# Designing a minibinder against a DUF465 protein

The target is a DUF465 domain-containing protein from Undibacterium.

Target sequence: MDRIASMLPDLIQDLENFQRVLSELAIEEFELRKIESALEARSAHPANFPDLAKKRAQVSALKEAAAHLHSRLSGRIEQRQRDLFDQMPTFH

Starting binder, 93 residues: KKKDKKKIKKLKKKYMKKMKELSKILKIIKKMAKMIDSSPGDDNYPLEFILLQLMQRFPKLSFSAMKLLDELLEVKKEEKKEEKKEEKEKEEE

In silico complex, binder last:
Amino acid sequence: MDRIASMLPDLIQDLENFQRVLSELAIEEFELRKIESALEARSAHPANFPDLAKKRAQVSALKEAAAHLHSRLSGRIEQRQRDLFDQMPTFH
Amino acid sequence: KKKDKKKIKKLKKKYMKKMKELSKILKIIKKMAKMIDSSPGDDNYPLEFILLQLMQRFPKLSFSAMKLLDELLEVKKEEKKEEKKEEKEKEEE
Repeated sequence: MDRIASMLPDLIQDLENFQRVLSELAIEEFELRKIESALEARSAHPANFPDLAKKRAQVSALKEAAAHLHSRLSGRIEQRQRDLFDQMPTFH
Repeated sequence: KKKDKKKIKKLKKKYMKKMKELSKILKIIKKMAKMIDSSPGDDNYPLEFILLQLMQRFPKLSFSAMKLLDELLEVKKEEKKEEKKEEKEKEEE
């Protein structure tokens, strides 16, 4: 029982982290898309964006974090459901 | 270009709507977790099972939001496809 109660804060923290990562990813990816569109249309020069490589790396890292959190959360929730099912009083 | 800017703005709006849905679900999850914490004993199995089913909605909605970001890349790909199609039609005429 203590195991059940102690795991809920950790799961909620993971959900909050995932929400934060998705919010950050949207901000950075939409901004990066605008920069890339301007470069492709030749309405701006790469020198106008000295942090472009850093931003590309940040977006890539955020995408990996989002995929990792999605997989971890799905697995942890499924494992908790199995554990809870095994603890139900009507088991045979 | 103005067309690209419009499509990006629409996708950003759709994404932010999904983020609002995720925020609402998270608030409900936190409220249910507090109900479970305030109910001592082992008889919380039905409430926790419902909470976990609700928690499963979060990764599903998050995946939908991630697919909207993939559409941002597809908007770019569609523009190149239309550009190619216009060139082909011009040559045929």

All structures and effects on binding described here are computed predictions, not measurements.

## The binder's second helix

The first step changes the binder by F58L and E79D. F58 rests against target L15, F18 and Q19, while E79 makes no lasting contact. The predicted effect is severely detrimental, and the starting sequence remains the working design. No reliable pose emerges. Losing the aromatic ring is the likelier cause, although the changes are not tested separately.

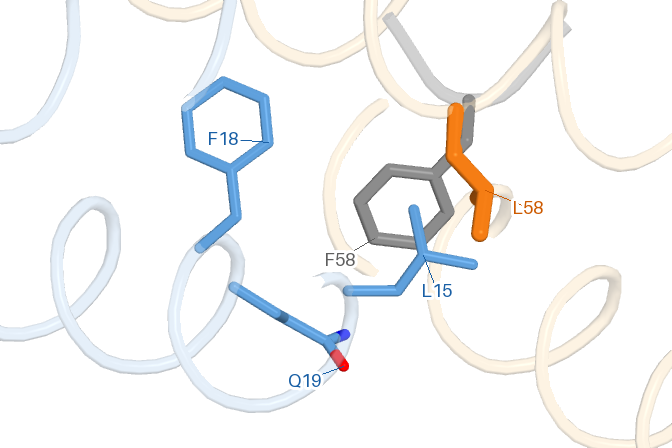
F58L near target L15, F18 and Q19, with the old side chain gray, the new one orange and target residues blue. Only one of the repeated predictions is pictured each time, with dashes for its possible hydrogen bonds; the text counts only contacts that most of the models share.

Next come Q56N and M66S. Binder Q56 touches target I77 and hydrogen-bonds to Q81; M66 lies against target F18, L22 and A66. With both applied, binding should weaken, so they are dropped. N56 loses the hydrogen bond and S66 only grazes L22, suggesting that both are too short.

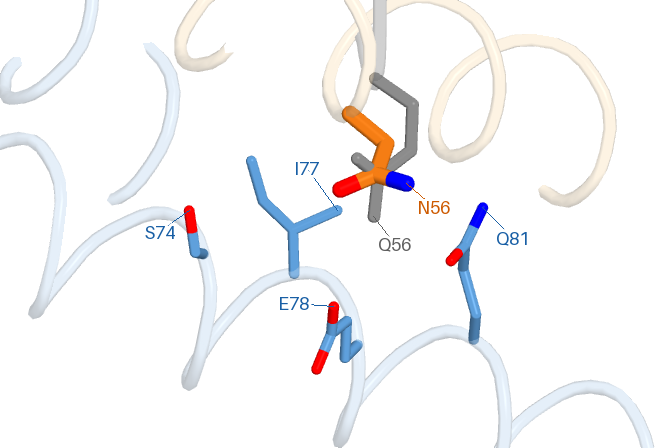
Q56N beside target S74, I77, E78 and Q81.

L73Y replaces a binder leucine that just brushes target K63. Predicted association improves, and this becomes the working design. The tyrosine lightly touches target E29, R33, E36 and K63. Its length and hydroxyl may suit this charged patch, though such faint contacts explain little.

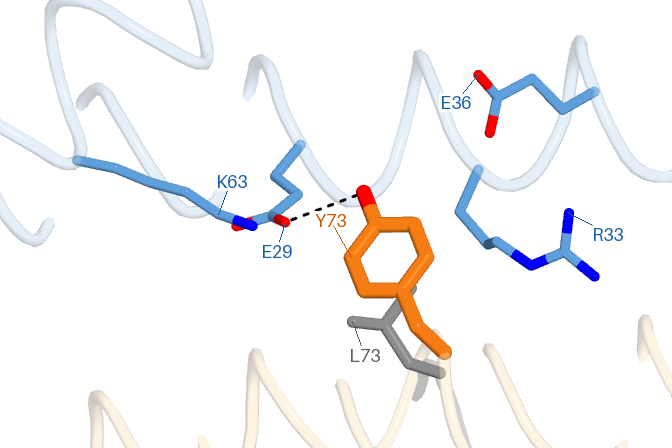
L73Y among target E29, R33, E36 and K63.

M55F alters a binder methionine nestled against target L11, L15 and I77. The variant is predicted to perform worse than the working design and is discarded. The ring keeps those partners and adds L8, so extra contact is no guarantee of improvement. A rigid ring may fit less comfortably than flexible methionine.

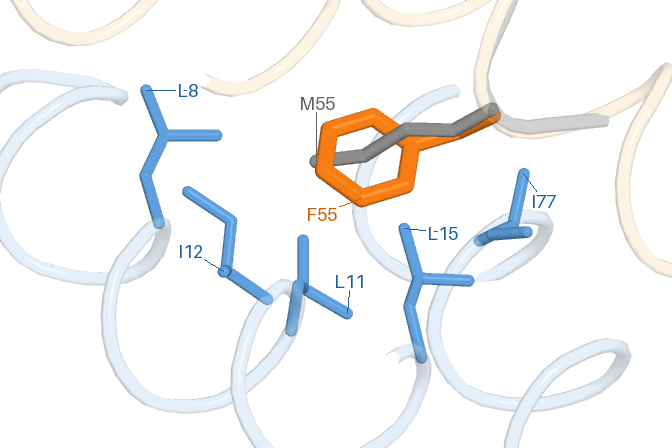
M55F with target L8, L11, I12, L15 and I77.

## Packing along both helices

M19I and M55I exchange two binder methionines: M19, on the first helix against target L22 and S23, and M55, against L11, L15 and I77. The swap is expected to leave an equally good binder and is not adopted. I19 gives up S23 and I55 gives up L11, but the remaining nonpolar packing apparently suffices.

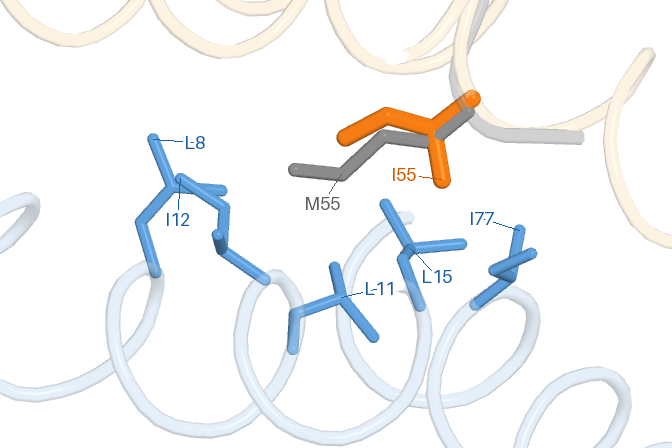
M55I with target L8, L11, I12, L15 and I77.

L72I modifies a binder leucine that meets target E29, F30 and R33. The computed effect is detrimental, so leucine stays. Isoleucine loses E29, and binder Y15 parts from target F30. Since the two residues are isomers, shape probably matters here: isoleucine branches closer to the backbone.

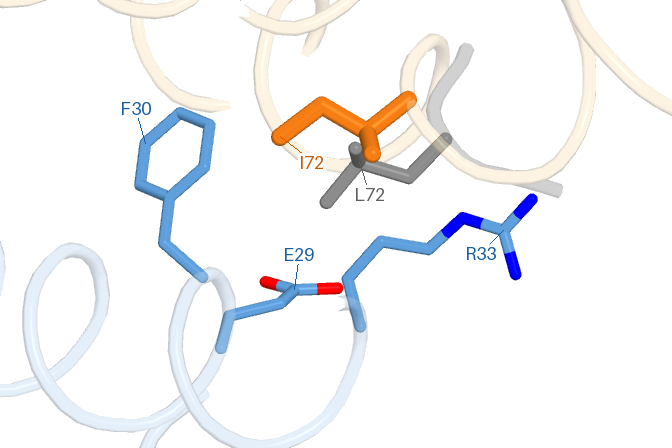
L72I against target E29, F30 and R33.

L26A and F58S shrink two binder residues that share target L15; L26 also touches E16, and F58 touches F18 and Q19. Binding should weaken drastically, and the pair is rejected. The model finds no dependable pose, plausibly because the cover over L15 is stripped from both helices at once.

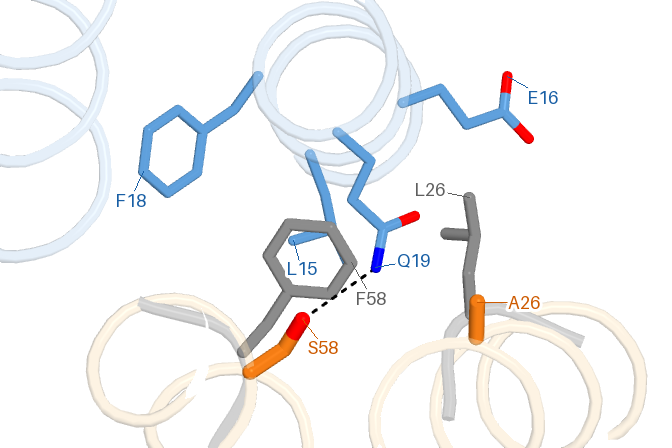
F58S and L26A around target L15, E16, F18 and Q19.

The next step combines F49G and M66A. Binder F49 leans on target L84, and M66 spans target F18, L22, A66 and A67. Predicted association deteriorates sharply, and neither is kept. Glycine hardly reaches L84, and alanine holds no stable contact. Lost packing could be responsible, as could glycine's tendency to loosen a helix.

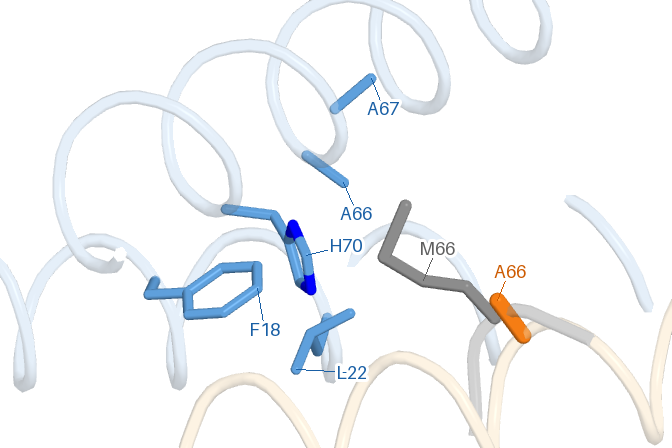
M66A near target F18, L22, A66, A67 and H70.

K12I is then paired with Q56N. Binder K12 lies on target F30, while Q56 contacts I77 and bonds to Q81. The variant performs worse than the working design in prediction and is set aside. I12 retains F30, but N56 again misses Q81. That recurring loss suggests glutamine's reach is useful, although Q56N is never tested alone.

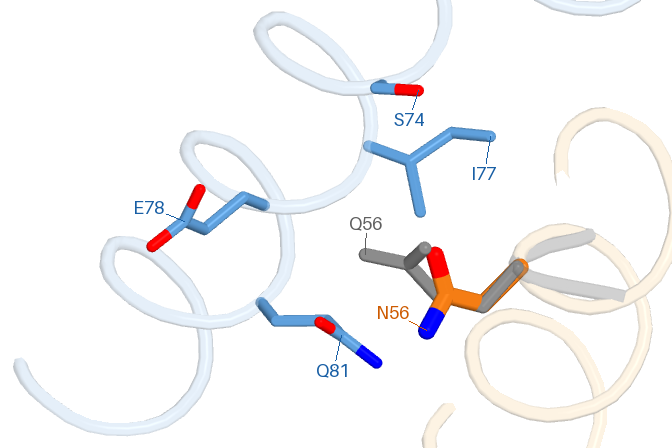
Q56N alongside target S74, I77, E78 and Q81.

L26F and M66A change the binder's contacts with target L15 and E16, and with target F18, L22, A66 and A67, respectively. Swapping them in is expected to give a weaker binder, so the working design stands. F26 adds target I12, but binder K30 loses its salt bridge to E16, and position 66 again loses its contacts. Either loss may outweigh the gain.

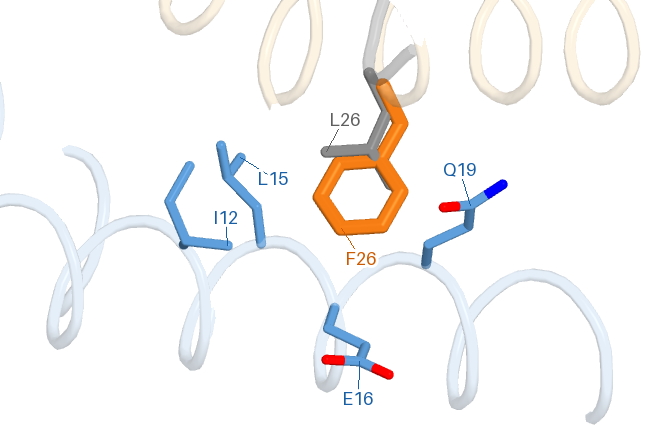
L26F with target I12, L15, E16 and Q19.

L26K and L72I replace the binder leucines facing target L15 and E16, and target E29, F30 and R33. The modelled effect is strongly detrimental, and both are dropped. K26 abandons its predecessor's partners to hydrogen-bond with Q19, while I72 keeps only F30. Because L72I alone costs less, lysine probably adds harm by uncovering the nonpolar L15.

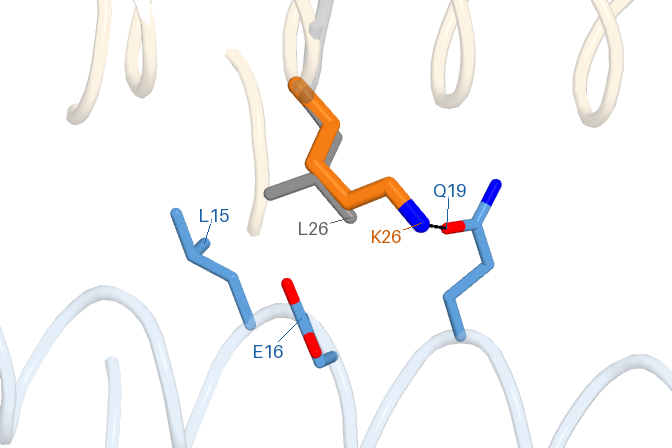
L26K near target L15, E16 and Q19.

## The ends of the interface and the binder's loop

I29Y and Y45F alter binder I29, which touches target L15, and Y45, which rests on L84 and M88. With both applied, binding should persist about unchanged, and they are not carried forward. Y29 still meets L15, and F45 keeps its partners while adding Q87. The hydroxyl at position 45 appears dispensable.

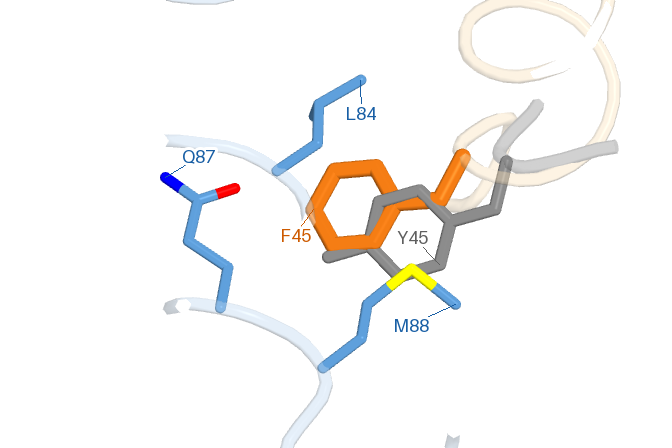
Y45F beside target L84, Q87 and M88.

D4Y and G41W follow. Binder D4 forms a salt bridge with target R33 and lies near the like-charged E40; G41, in the loop, grazes target R3. Predicted association deteriorates severely, so both are rejected. No trustworthy pose remains. The salt bridge may be missed, or the loop may need glycine's flexibility.

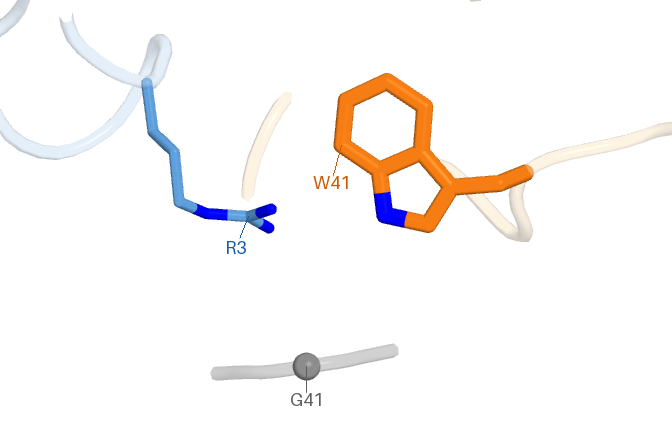
G41W near target R3, with the variant laid onto the earlier design's pose.

E48L and S62G change the binder's second helix, where E48 touches target I4 and S62 touches F18. The variant is predicted to outperform the working design and replaces it. L48 contacts target M1, I4, L8 and L84, while G62 only skims F18 and L22. Leucine plausibly suits this nonpolar cluster better than a charged glutamate, but the credit cannot be divided.

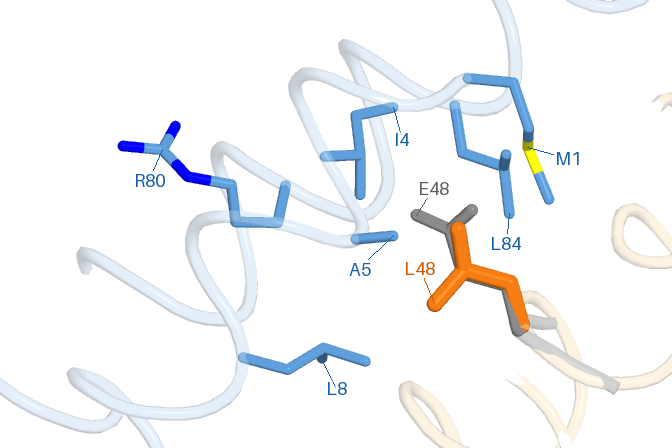
E48L among target M1, I4, A5, L8, R80 and L84.

S38E and P59V come next. Binder S38 has no persistent target contact, whereas P59 sits against target L73 and I77. The swap is expected to yield a stronger binder, and both changes are kept. V59 has the same partners and E38 has none, so contacts do not explain the gain. Removing a mid-helix proline may steady the backbone.

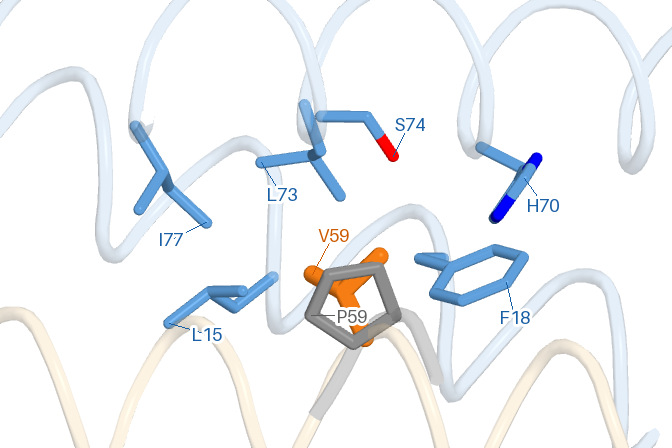
P59V with target L15, F18, H70, L73, S74 and I77.

N44L and Y45F alter a binder loop residue with no regular contact and the adjacent tyrosine on target L84, Q87 and M88. The computed effect is inconsequential, leaving the working design as it is. L44 stays unengaged and F45 trades Q87 for M1, again suggesting that either ring serves.

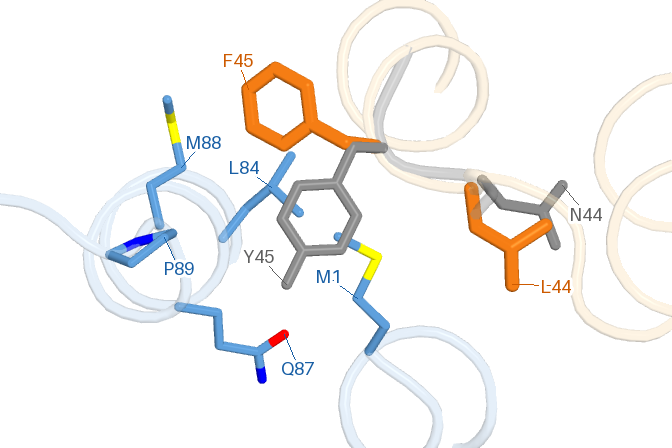
Y45F and N44L near target M1, L84, Q87, M88 and P89.

F49V and K80T replace the binder phenylalanine on target L84 and a lysine with no sustained contact. Binding should be much the same, and neither is adopted. Valine still packs against L84 and T80 remains uninvolved, so position 49 seems not to need a ring.

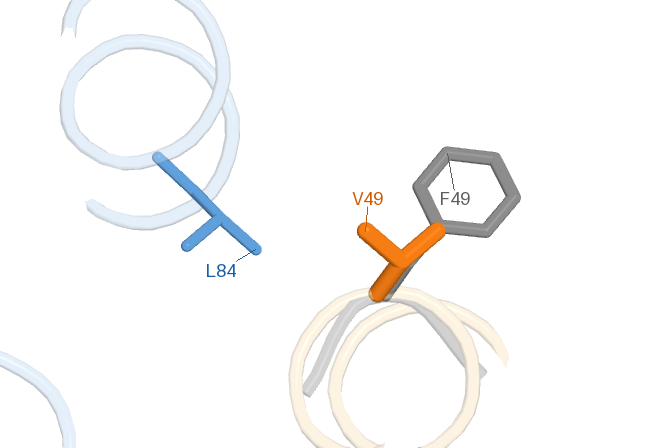
F49V against target L84.

L11I changes a leucine on the binder's first helix that touches target F30. Predicted association holds, and leucine is retained. Isoleucine keeps the contact, so this site appears less sensitive to branching than position 72.

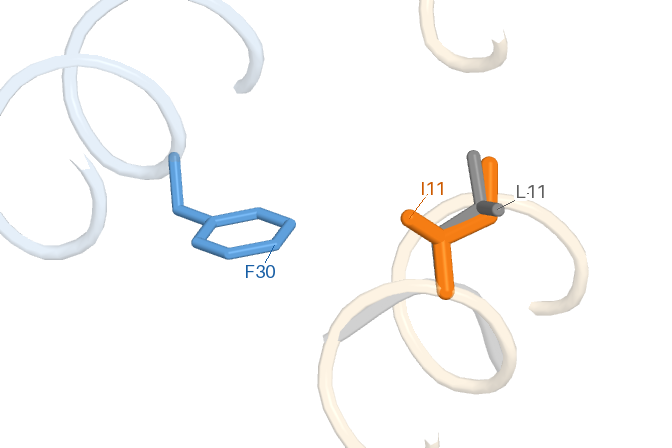
L11I against target F30.

## What the target wants from a binder

The best design carries S38E, E48L, P59V, S62G and L73Y, and is predicted to bind far better than the start, with a confidently modelled interface.

Final sequence: KKKDKKKIKKLKKKYMKKMKELSKILKIIKKMAKMIDESPGDDNYPLLFILLQLMQRFVKLGFSAMKLLDELYEVKKEEKKEEKKEEKEKEEE

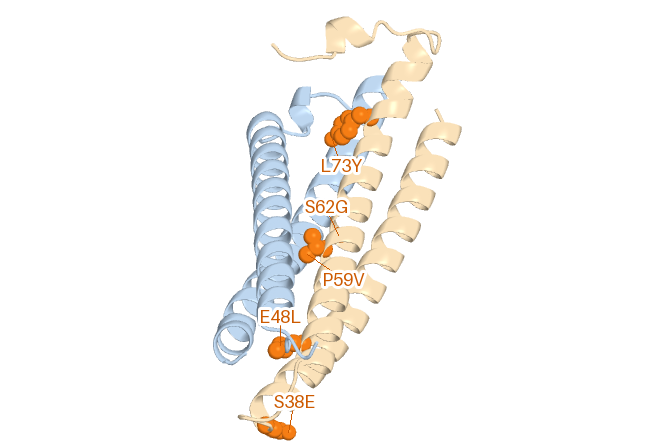
The whole final complex, with the target pale blue, the binder pale orange and side chains that differ from the start as orange spheres.

The predictions favor a continuous nonpolar face along the target's helices. Binder L26 and F58 cover target L15, and M66 fills the patch around F18 and L22; these three appear to need substantial hydrophobic side chains, although all were changed only in pairs. Position 55 takes methionine, or apparently isoleucine, better than phenylalanine. Position 72, by target F30, prefers leucine to isoleucine. Near target L8 and L84, the favored arrangement is leucine at 48, an aromatic ring at 45 and a nonpolar residue at 49. Valine at 59, against target L73 and I77, accompanies a further gain.

Polar groups border this face. In the final model, binder Y73 hydrogen-bonds to target E29, while K30 and K76 form salt bridges with target E16 and E40. Glutamine seems the safer choice at 56, though its bond to Q81 is absent from that model.

The predictions argue against shrinking positions 26, 58 or 66, putting a charge at 26, placing glycine at 49, or introducing bulky aromatics at 4 and 41 together.